The target is a DNA-binding protein from Rhodococcus.

Target sequence: MDSDGPLPVAECRRLLRSVPTGRLVYTEDALPAVRPVTFAALDGDLVIPTGNNPWFDRFDRGVLAFEAGTIDPATRSGWSVLAMGRSRVLSDTDGLIGFADPARVPWRSSRDDRYLVIGIEQISGHRTTLLRPAGDLR

Starting nanobody, numbered sequentially along the chain: QVQLVETGGGLVQPGGSLRLSCTASGFTFKFKRMTWYRQAPGKQRELVAVISSSDGTSNYTDSVRGRFTISRDNTKNMVYLQMNSLKPEDTAVYYCNVSFLDSWGQGTQVTVSS

Folding the sequences together gives this model.
């Protein structure tokens, strides 16, 4: 139950619904890059408010990875879920994002707001307990 | 490839009922949120209803709440729209869609004649 190991897909999807933040994982100038973001998992879609920052337009019609996870510093136990798929930057002119599940969308939305949406095509996850330093026994 | 096929439309008198069906393929249906949209002539497409993939939680636009019911069958990859107490303003082409997907079927015409 609390053992380390890979997570089933259903558990990965449940864990993505349990946290409000994660990290975009992408390539910038041929190097890996990471950017923290607010998000909501709406079934098989990850929805990220852009604040209408045009920086996010680079991900329109691309492929993008996303990671979410927690590590409890006291127990050094936690989990990490990696998802990836095709991404779009779009306006919610139909109001679908706010329509779909207001309880899971922790931000105010407007018809003019733009969102980065990642359709999950691959998902994997891992539960782990991290090694403790030898001197951390107090 | 994604395919969405809507059926069940027709001509009905005000107060009548119709049941729309949508067969979906080309994606993992059981993991995707499904929607119904409609478009009347000369008007923009509008959301009608949405249903969650996991627990069947649904939402409706105000003009159809209490009259329309969205449902799904994950074993058959189908989504349904039961439309009761139909009004002339419900006349439109109805489309099902998977959220955020830019792929549409032909739709099914619903005409409520008074």
């Amino acid at each position: 139950m609390d053992s380390d190991g890979p997570l089933p897909v259903a558990e990965c999807r449940r864990l993505l619904r349990s946290v409000p933040t994660g990290r975009l994982v992408y390539t910038e100038d041929a190097l890996p890059a990471v950017r923290p973001v607010t998000f909501a998992a709406l079934d098989g879609d990850l929805v990220i408010p852009t604040g209408n920052n045009p920086w996010f337009d680079r991900f329109d019609r691309g492929v993008l990875a996303f990671e979410a996870g927690t590590i409890d510093p006291a127990t050094r136990s936690g989990w990490s879920v990696l998802a990836m798929g095709r991404s779009r930057v779009l306006s919610d002119t139909d109001g679908l994002i706010g329509f779909a599940d207001p309880a899971r969308v922790p931000w105010r939305s407007s018809r003019d707001d733009r969102y980065l949406v990642i359709g999950i095509e691959q998902i994997s996850g891992h539960r782990t307990t991290l090694l403790r330093p030898a001197g951390d026994l107090r | 490839q994604v395919q969405l096929v809507e059926t069940g439309g027709g001509l009905v008198q005000p107060g009548g009922s119709l049941r729309l069906s949508c067969t979906a393929s080309g994606f993992t249906f059981k993991f995707k949120r499904m929607t119904w949209y409609r478009q009347a002539p000369g008007k923009q497409r509008e959301l009608v209803a949405v249903i969650s993939s996991s627990d069947g939680t649904s939402n409706y636009t105000d003009s159809v709440r209490g009259r329309f019911t969205i449902s799904r069958d994950n074993t058959k990859n189908m989504v349904y729209l039961q439309m009761n107490s139909l009004k002339p303003e419900d006349t439109a082409v109805y489309y099902c869609n998977v959220s955020f997907l830019d792929s549409w079927g032909q739709g099914t015409q619903v005409t409520v004649s008074s």

All structures and changes in binding described here are predicted by computation, not measured.

## Step 1: S53→T

Does S53→T in the binder's CDR2 bring about stronger predicted binding than the starting design?

Result: No, the two match. Threonine keeps a hydroxyl and still hydrogen-bonds to target D43, although the bond from its backbone is lost. The starting design remains the current lead.

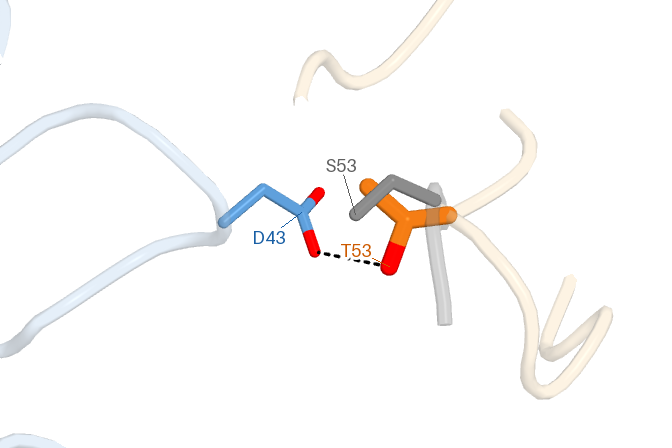
S53→T beside target D43, with the old side chain gray, the new one orange and the target blue. Throughout, dashed lines are the polar contacts of just the one model drawn; a bond that most other predictions lack is treated as absent in the text.

## Step 2: K32→P + V50→W

Is predicted binding diminished by K32→P + V50→W?

Result: Yes, greatly, and no reliable pose emerges. In the current lead, K32 of CDR1 forms a salt bridge with target D45 and a hydrogen bond to the target's G44 backbone, while V50 of CDR2 rests against target F99. Proline removes the charge and tryptophan may crowd F99, so either could be responsible.

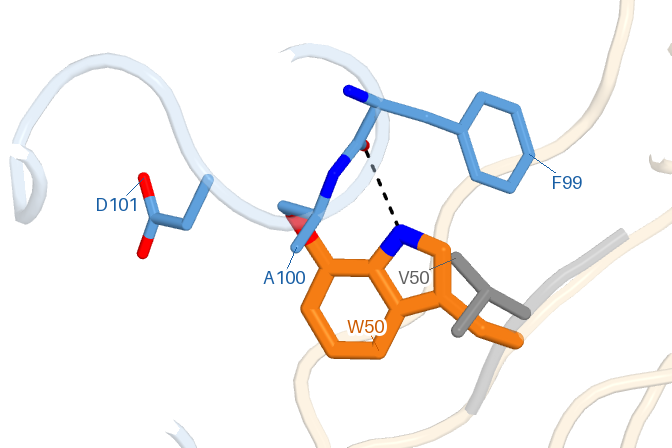
V50→W near target F99, A100 and D101.

## Step 3: F31→P

Is the F31→P variant a predicted improvement over the current lead?

Result: No, it is on par. Proline still lies against target R13 but, having no amide hydrogen, gives up the backbone hydrogen bond with target G44. This CDR1 position appears to tolerate losing its aromatic ring.

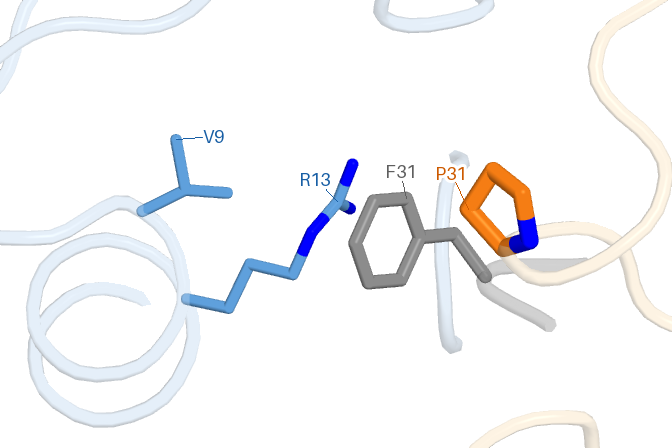
F31→P beside target V9 and R13.

## Step 4: F31→L + S99→L

Does F31→L + S99→L bring about stronger modelled binding?

Result: No, it stays level. L31 keeps the backbone bond with target G44 but leaves target R13. In CDR3, L99 presses against target D45 and L96, which serine only grazed. Binder R33 and D102 gain salt bridges to target D101 and R88, while binder K32 loses its bond to G44 and binder F100 its contact with L96. Gains and losses may cancel.

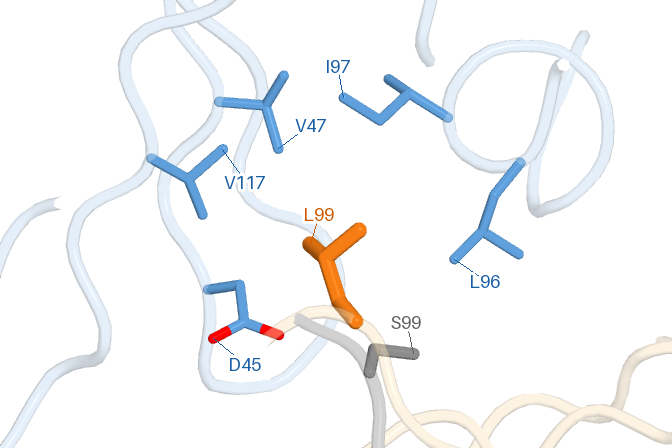
S99→L near target D45, L96 and I97.

## Step 5: F31→R + F100→L

Is computed binding diminished in the F31→R + F100→L variant?

Result: Yes, and the binder's placement becomes uncertain. The original F100, in CDR3, sits against target D45 and a hydrophobic patch of V47, L90, L96, I97 and V117. Leucine may fill that space less well, and arginine at 31 may be repelled by target R13; the two effects cannot be separated.

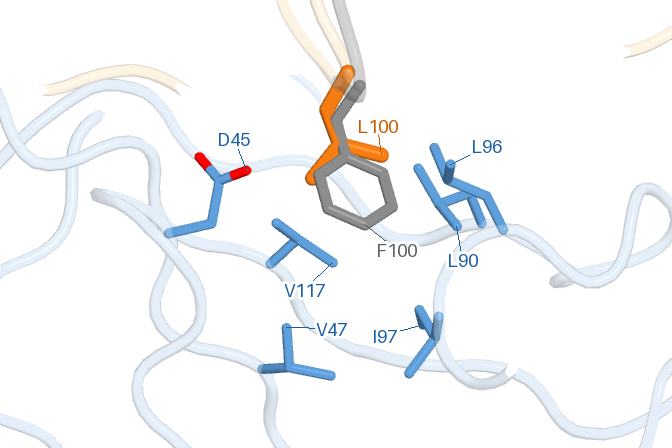
F100→L among target V47, L90, L96, I97 and V117.

## Step 6: N59→Y + F100→E

Is N59→Y + F100→E expected to improve on the current lead?

Result: No, it is a large setback, with no dependable pose. Glutamate would put a negative charge into the hydrophobic patch beside target D45, a likely penalty. The variant also removes N59 of CDR2, which touches target F99 and hydrogen-bonds to its backbone.

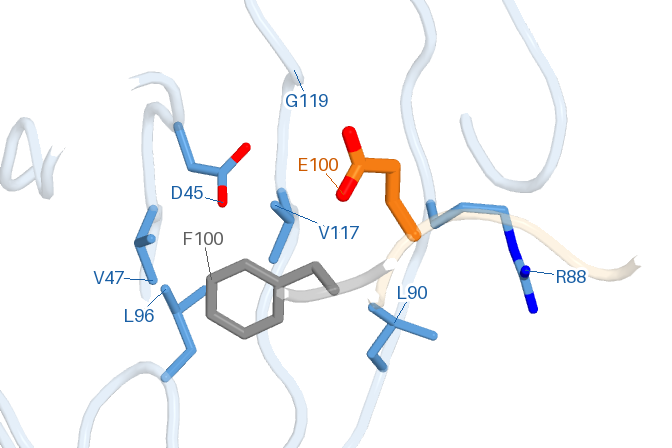
F100→E near target D45, L90, L96 and V117.

## Step 7: F31→V

Does F31→V bring about stronger predicted binding than the current lead?

Result: Yes, and this variant becomes the current lead. Valine preserves both the contact with target R13 and the backbone bond with target G44. Elsewhere, the binder's framework L47 reaches target G95, and binder N59 stops leaning on target F99. These small shifts do not clearly explain the gain.

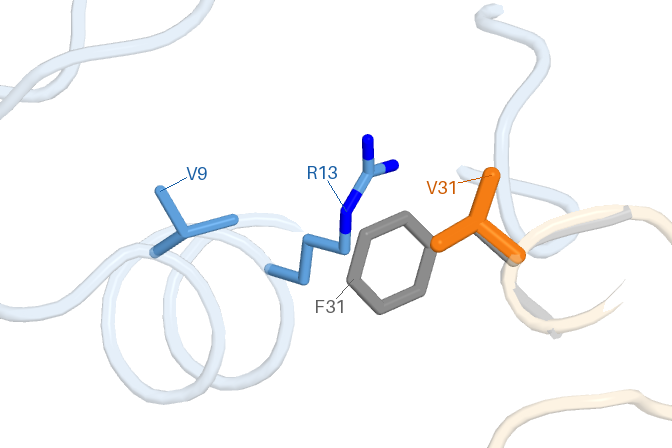
F31→V beside target V9 and R13.

## Step 8: S54→T + S99→R

Is modelled binding diminished by S54→T + S99→R?

Result: Yes. T54 in CDR2 retains serine's hydrogen bonds to target D43. R99 lies against target L96 without pairing with nearby target D45, and binder F100 loses touch with L96. Target D94 trades a salt bridge with binder R45 for a hydrogen bond with binder Y37. A long, charged side chain may sit poorly at the hydrophobic patch's edge, though it is not tested alone.

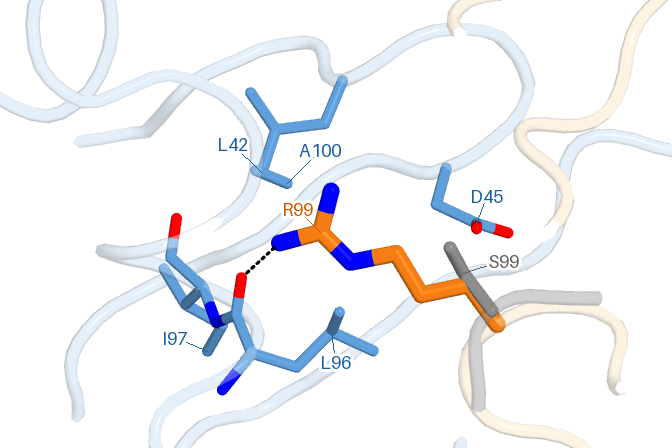
S99→R near target D45, L96 and I97.

## Step 9: T35→W + F100→H

Is the T35→W + F100→H variant a predicted improvement?

Result: No, it is far weaker, and the binder shifts position. W35 in CDR1 leans on target L96, which threonine scarcely reached. H100 keeps target L90 and V117 and adds a backbone bond to target R88, but leaves the rest of the patch. Binder R33 also loses its bonds to target D43 and A100. Tryptophan's bulk, histidine's polarity or both may be at fault.

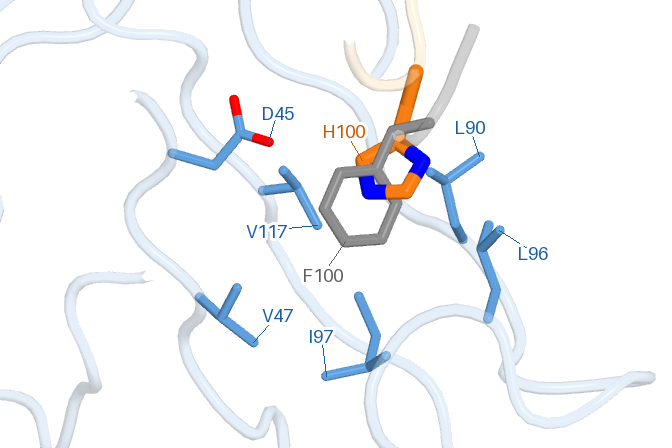
F100→H among target V47, L90, L96 and V117.

## Step 10: T28→N + L101→G

Does T28→N + L101→G bring about stronger computed binding?

Result: Yes, and both replacements pass into the current lead. Neither position, 28 in CDR1 or 101 in CDR3, contacts the target consistently before or after. However, binder F100 gains a backbone hydrogen bond to target R88, and binder D102 a salt bridge with it. Glycine's flexibility may let CDR3 settle there, but a contribution from N28 cannot be excluded.

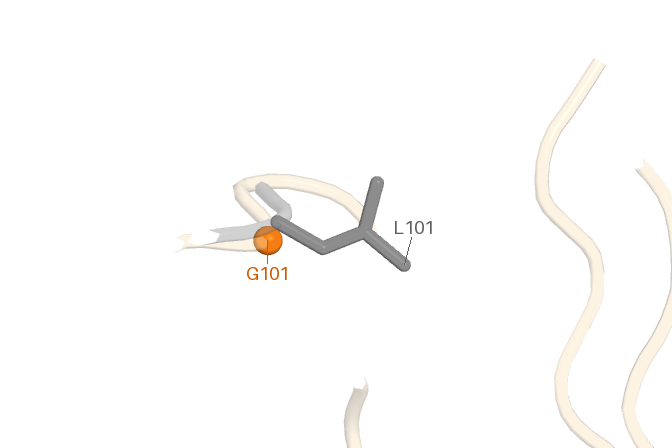
L101→G, with no target residue close enough to be drawn.

## Step 11: F100→W

Is predicted binding diminished in the F100→W variant?

Result: Yes. Tryptophan meets the same target residues as phenylalanine and keeps the backbone bond to target R88, so the contacts do not account for the loss. The larger ring may simply fit the patch less comfortably.

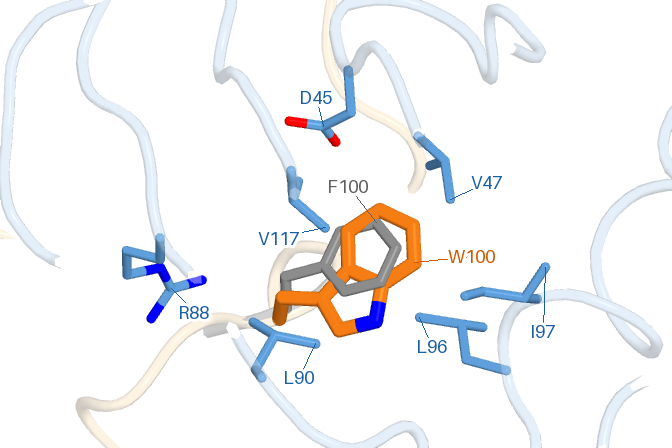
F100→W among target R88, L90, L96, I97 and V117.

## Step 12: V31→L + S52→N

Is V31→L + S52→N expected to improve on the current lead?

Result: No, it falls behind. L31 keeps valine's contacts. In CDR2, N52 touches target D43 without serine's hydrogen bond, and binder R33 exchanges its salt bridge to D43 for a backbone bond. New links to target R13 and R61 do not appear to compensate. The altered bonding around D43 is a plausible cause.

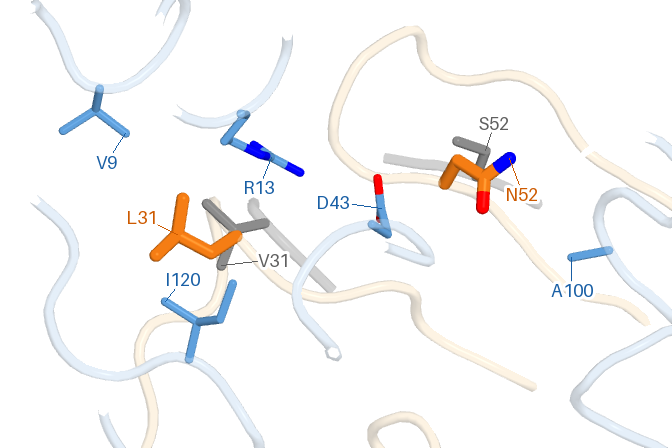
V31→L + S52→N near target V9, R13 and D43.

## Step 13: S53→Y

Does S53→Y bring about stronger modelled binding?

Result: No, it weakens. Tyrosine keeps the backbone bond to target D43 but loses the side-chain one, and binder R33 loses its salt bridge there. Since threonine was tolerated, this position seems to suit a hydroxyl held close to the backbone.

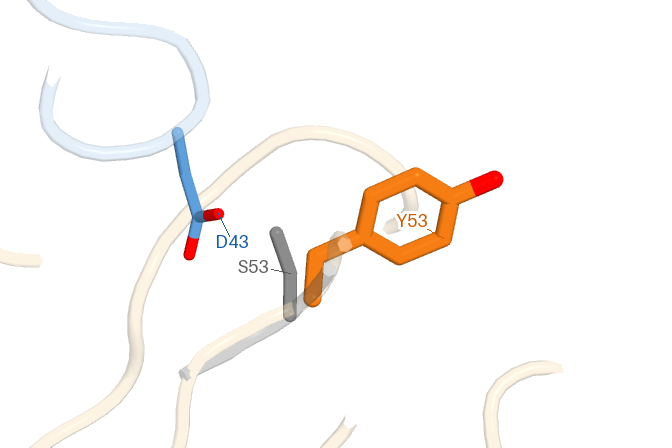
S53→Y beside target D43.

## Step 14: F100→M + D102→V

Is computed binding diminished by F100→M + D102→V?

Result: Yes, sharply. Methionine still reaches target L90, L96, I97 and V117, but loses D45, V47 and the backbone bond to R88. Valine cannot replace the salt bridge from binder D102 to target R88. A looser hydrophobic fit and the missing charge may both contribute.

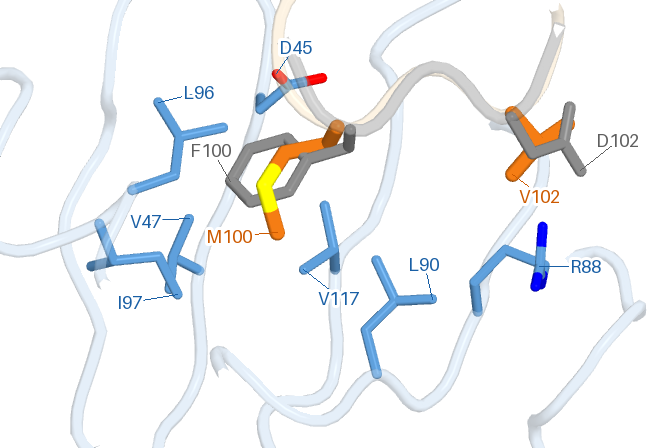
F100→M + D102→V near target V47, R88, L90 and V117.

## Step 15: R33→H

Is the R33→H variant a predicted improvement over the current lead?

Result: No, it is about equal. In CDR1, arginine forms salt bridges with target D43 and D101 and bonds to the target's A100 backbone. Histidine instead hydrogen-bonds to D43 and touches target L42, while binder K32 and S52 lose hydrogen bonds. Arginine's salt bridges therefore seem replaceable.

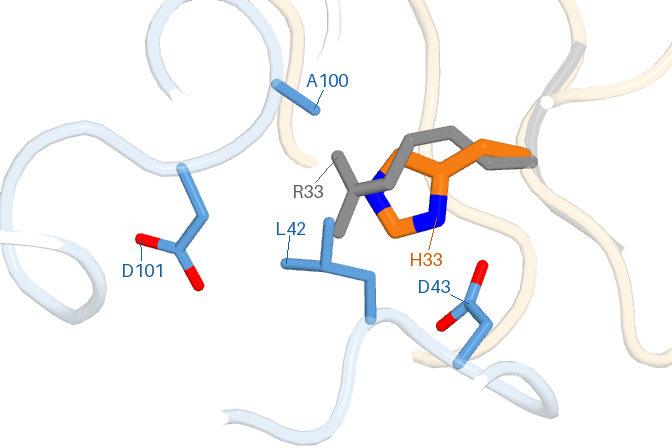
R33→H near target L42, D43, A100 and D101.

## Step 16: V31→L + K32→R

Does V31→L + K32→R bring about stronger predicted binding?

Result: Yes, and both replacements are kept. L31 maintains valine's contacts. R32 gives up lysine's hydrogen bond to target G44, but lies along target G44 and G119 and forms salt bridges with both D45 and E121. Binder N28 now hydrogen-bonds to E121 and binder G26 to target R86, although binder R33 loses its bridge to D43. Arginine's broad charged group plausibly draws CDR1 in, but it is not tested without L31.

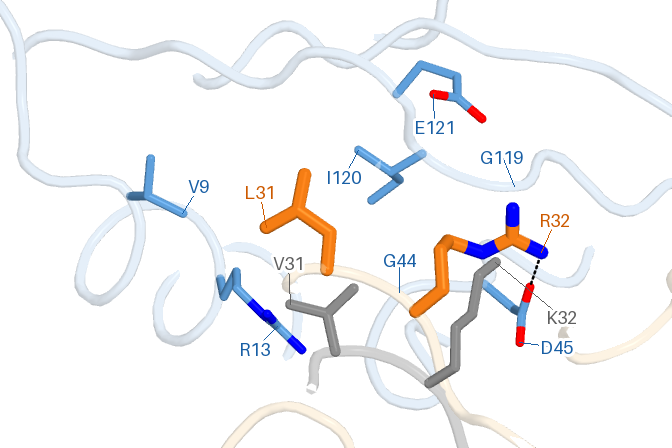
V31→L + K32→R near target R13, G44, D45, G119 and E121.

## What the predictions favor

The best design carries T28→N + F31→L + K32→R + L101→G. It is predicted to bind far better than the starting nanobody, in a confidently modelled pose.

Final sequence: QVQLVETGGGLVQPGGSLRLSCTASGFNFKLRRMTWYRQAPGKQRELVAVISSSDGTSNYTDSVRGRFTISRDNTKNMVYLQMNSLKPEDTAVYYCNVSFGDSWGQGTQVTVSS

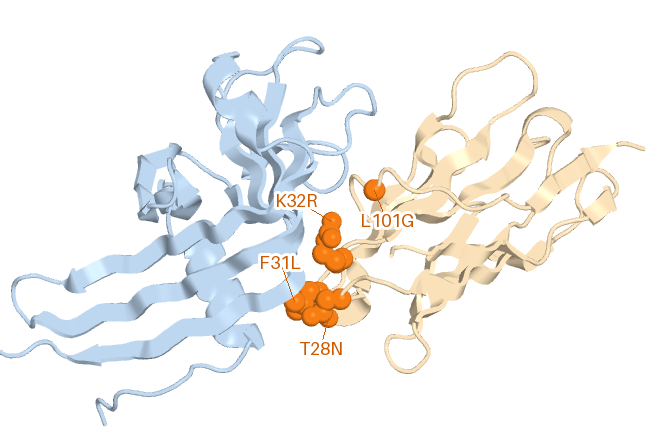
The final complex, with the target pale blue, the binder pale orange and the side chains that differ from the start as orange spheres.

The predictions favor phenylalanine at binder position 100, against the target's L90, L96, I97 and V117. Every variant replacing it fares worse, though only tryptophan is tested alone. Nearby, they favor D102 pairing with target R61 and R88, perhaps helped by glycine at binder position 101.

The target's acidic residues call for positive charge and hydrogen-bond donors: binder R32 between D45 and E121, N28 against E121, and small hydroxyl side chains in CDR2 around D43. Binder position 33 accepts arginine or histidine, and 31 suits valine or leucine beside target R13. Binder L47, V50 and N59 cover target F99, while Y37 bonds to target D94.

On these predictions, avoid tyrosine at binder position 53 and tryptophan at 100. Polar or charged side chains in the hydrophobic patch, proline at 32, tryptophan at 35 or 50, asparagine at 52 and loss of D102 also look unfavorable, though each appears only alongside another replacement.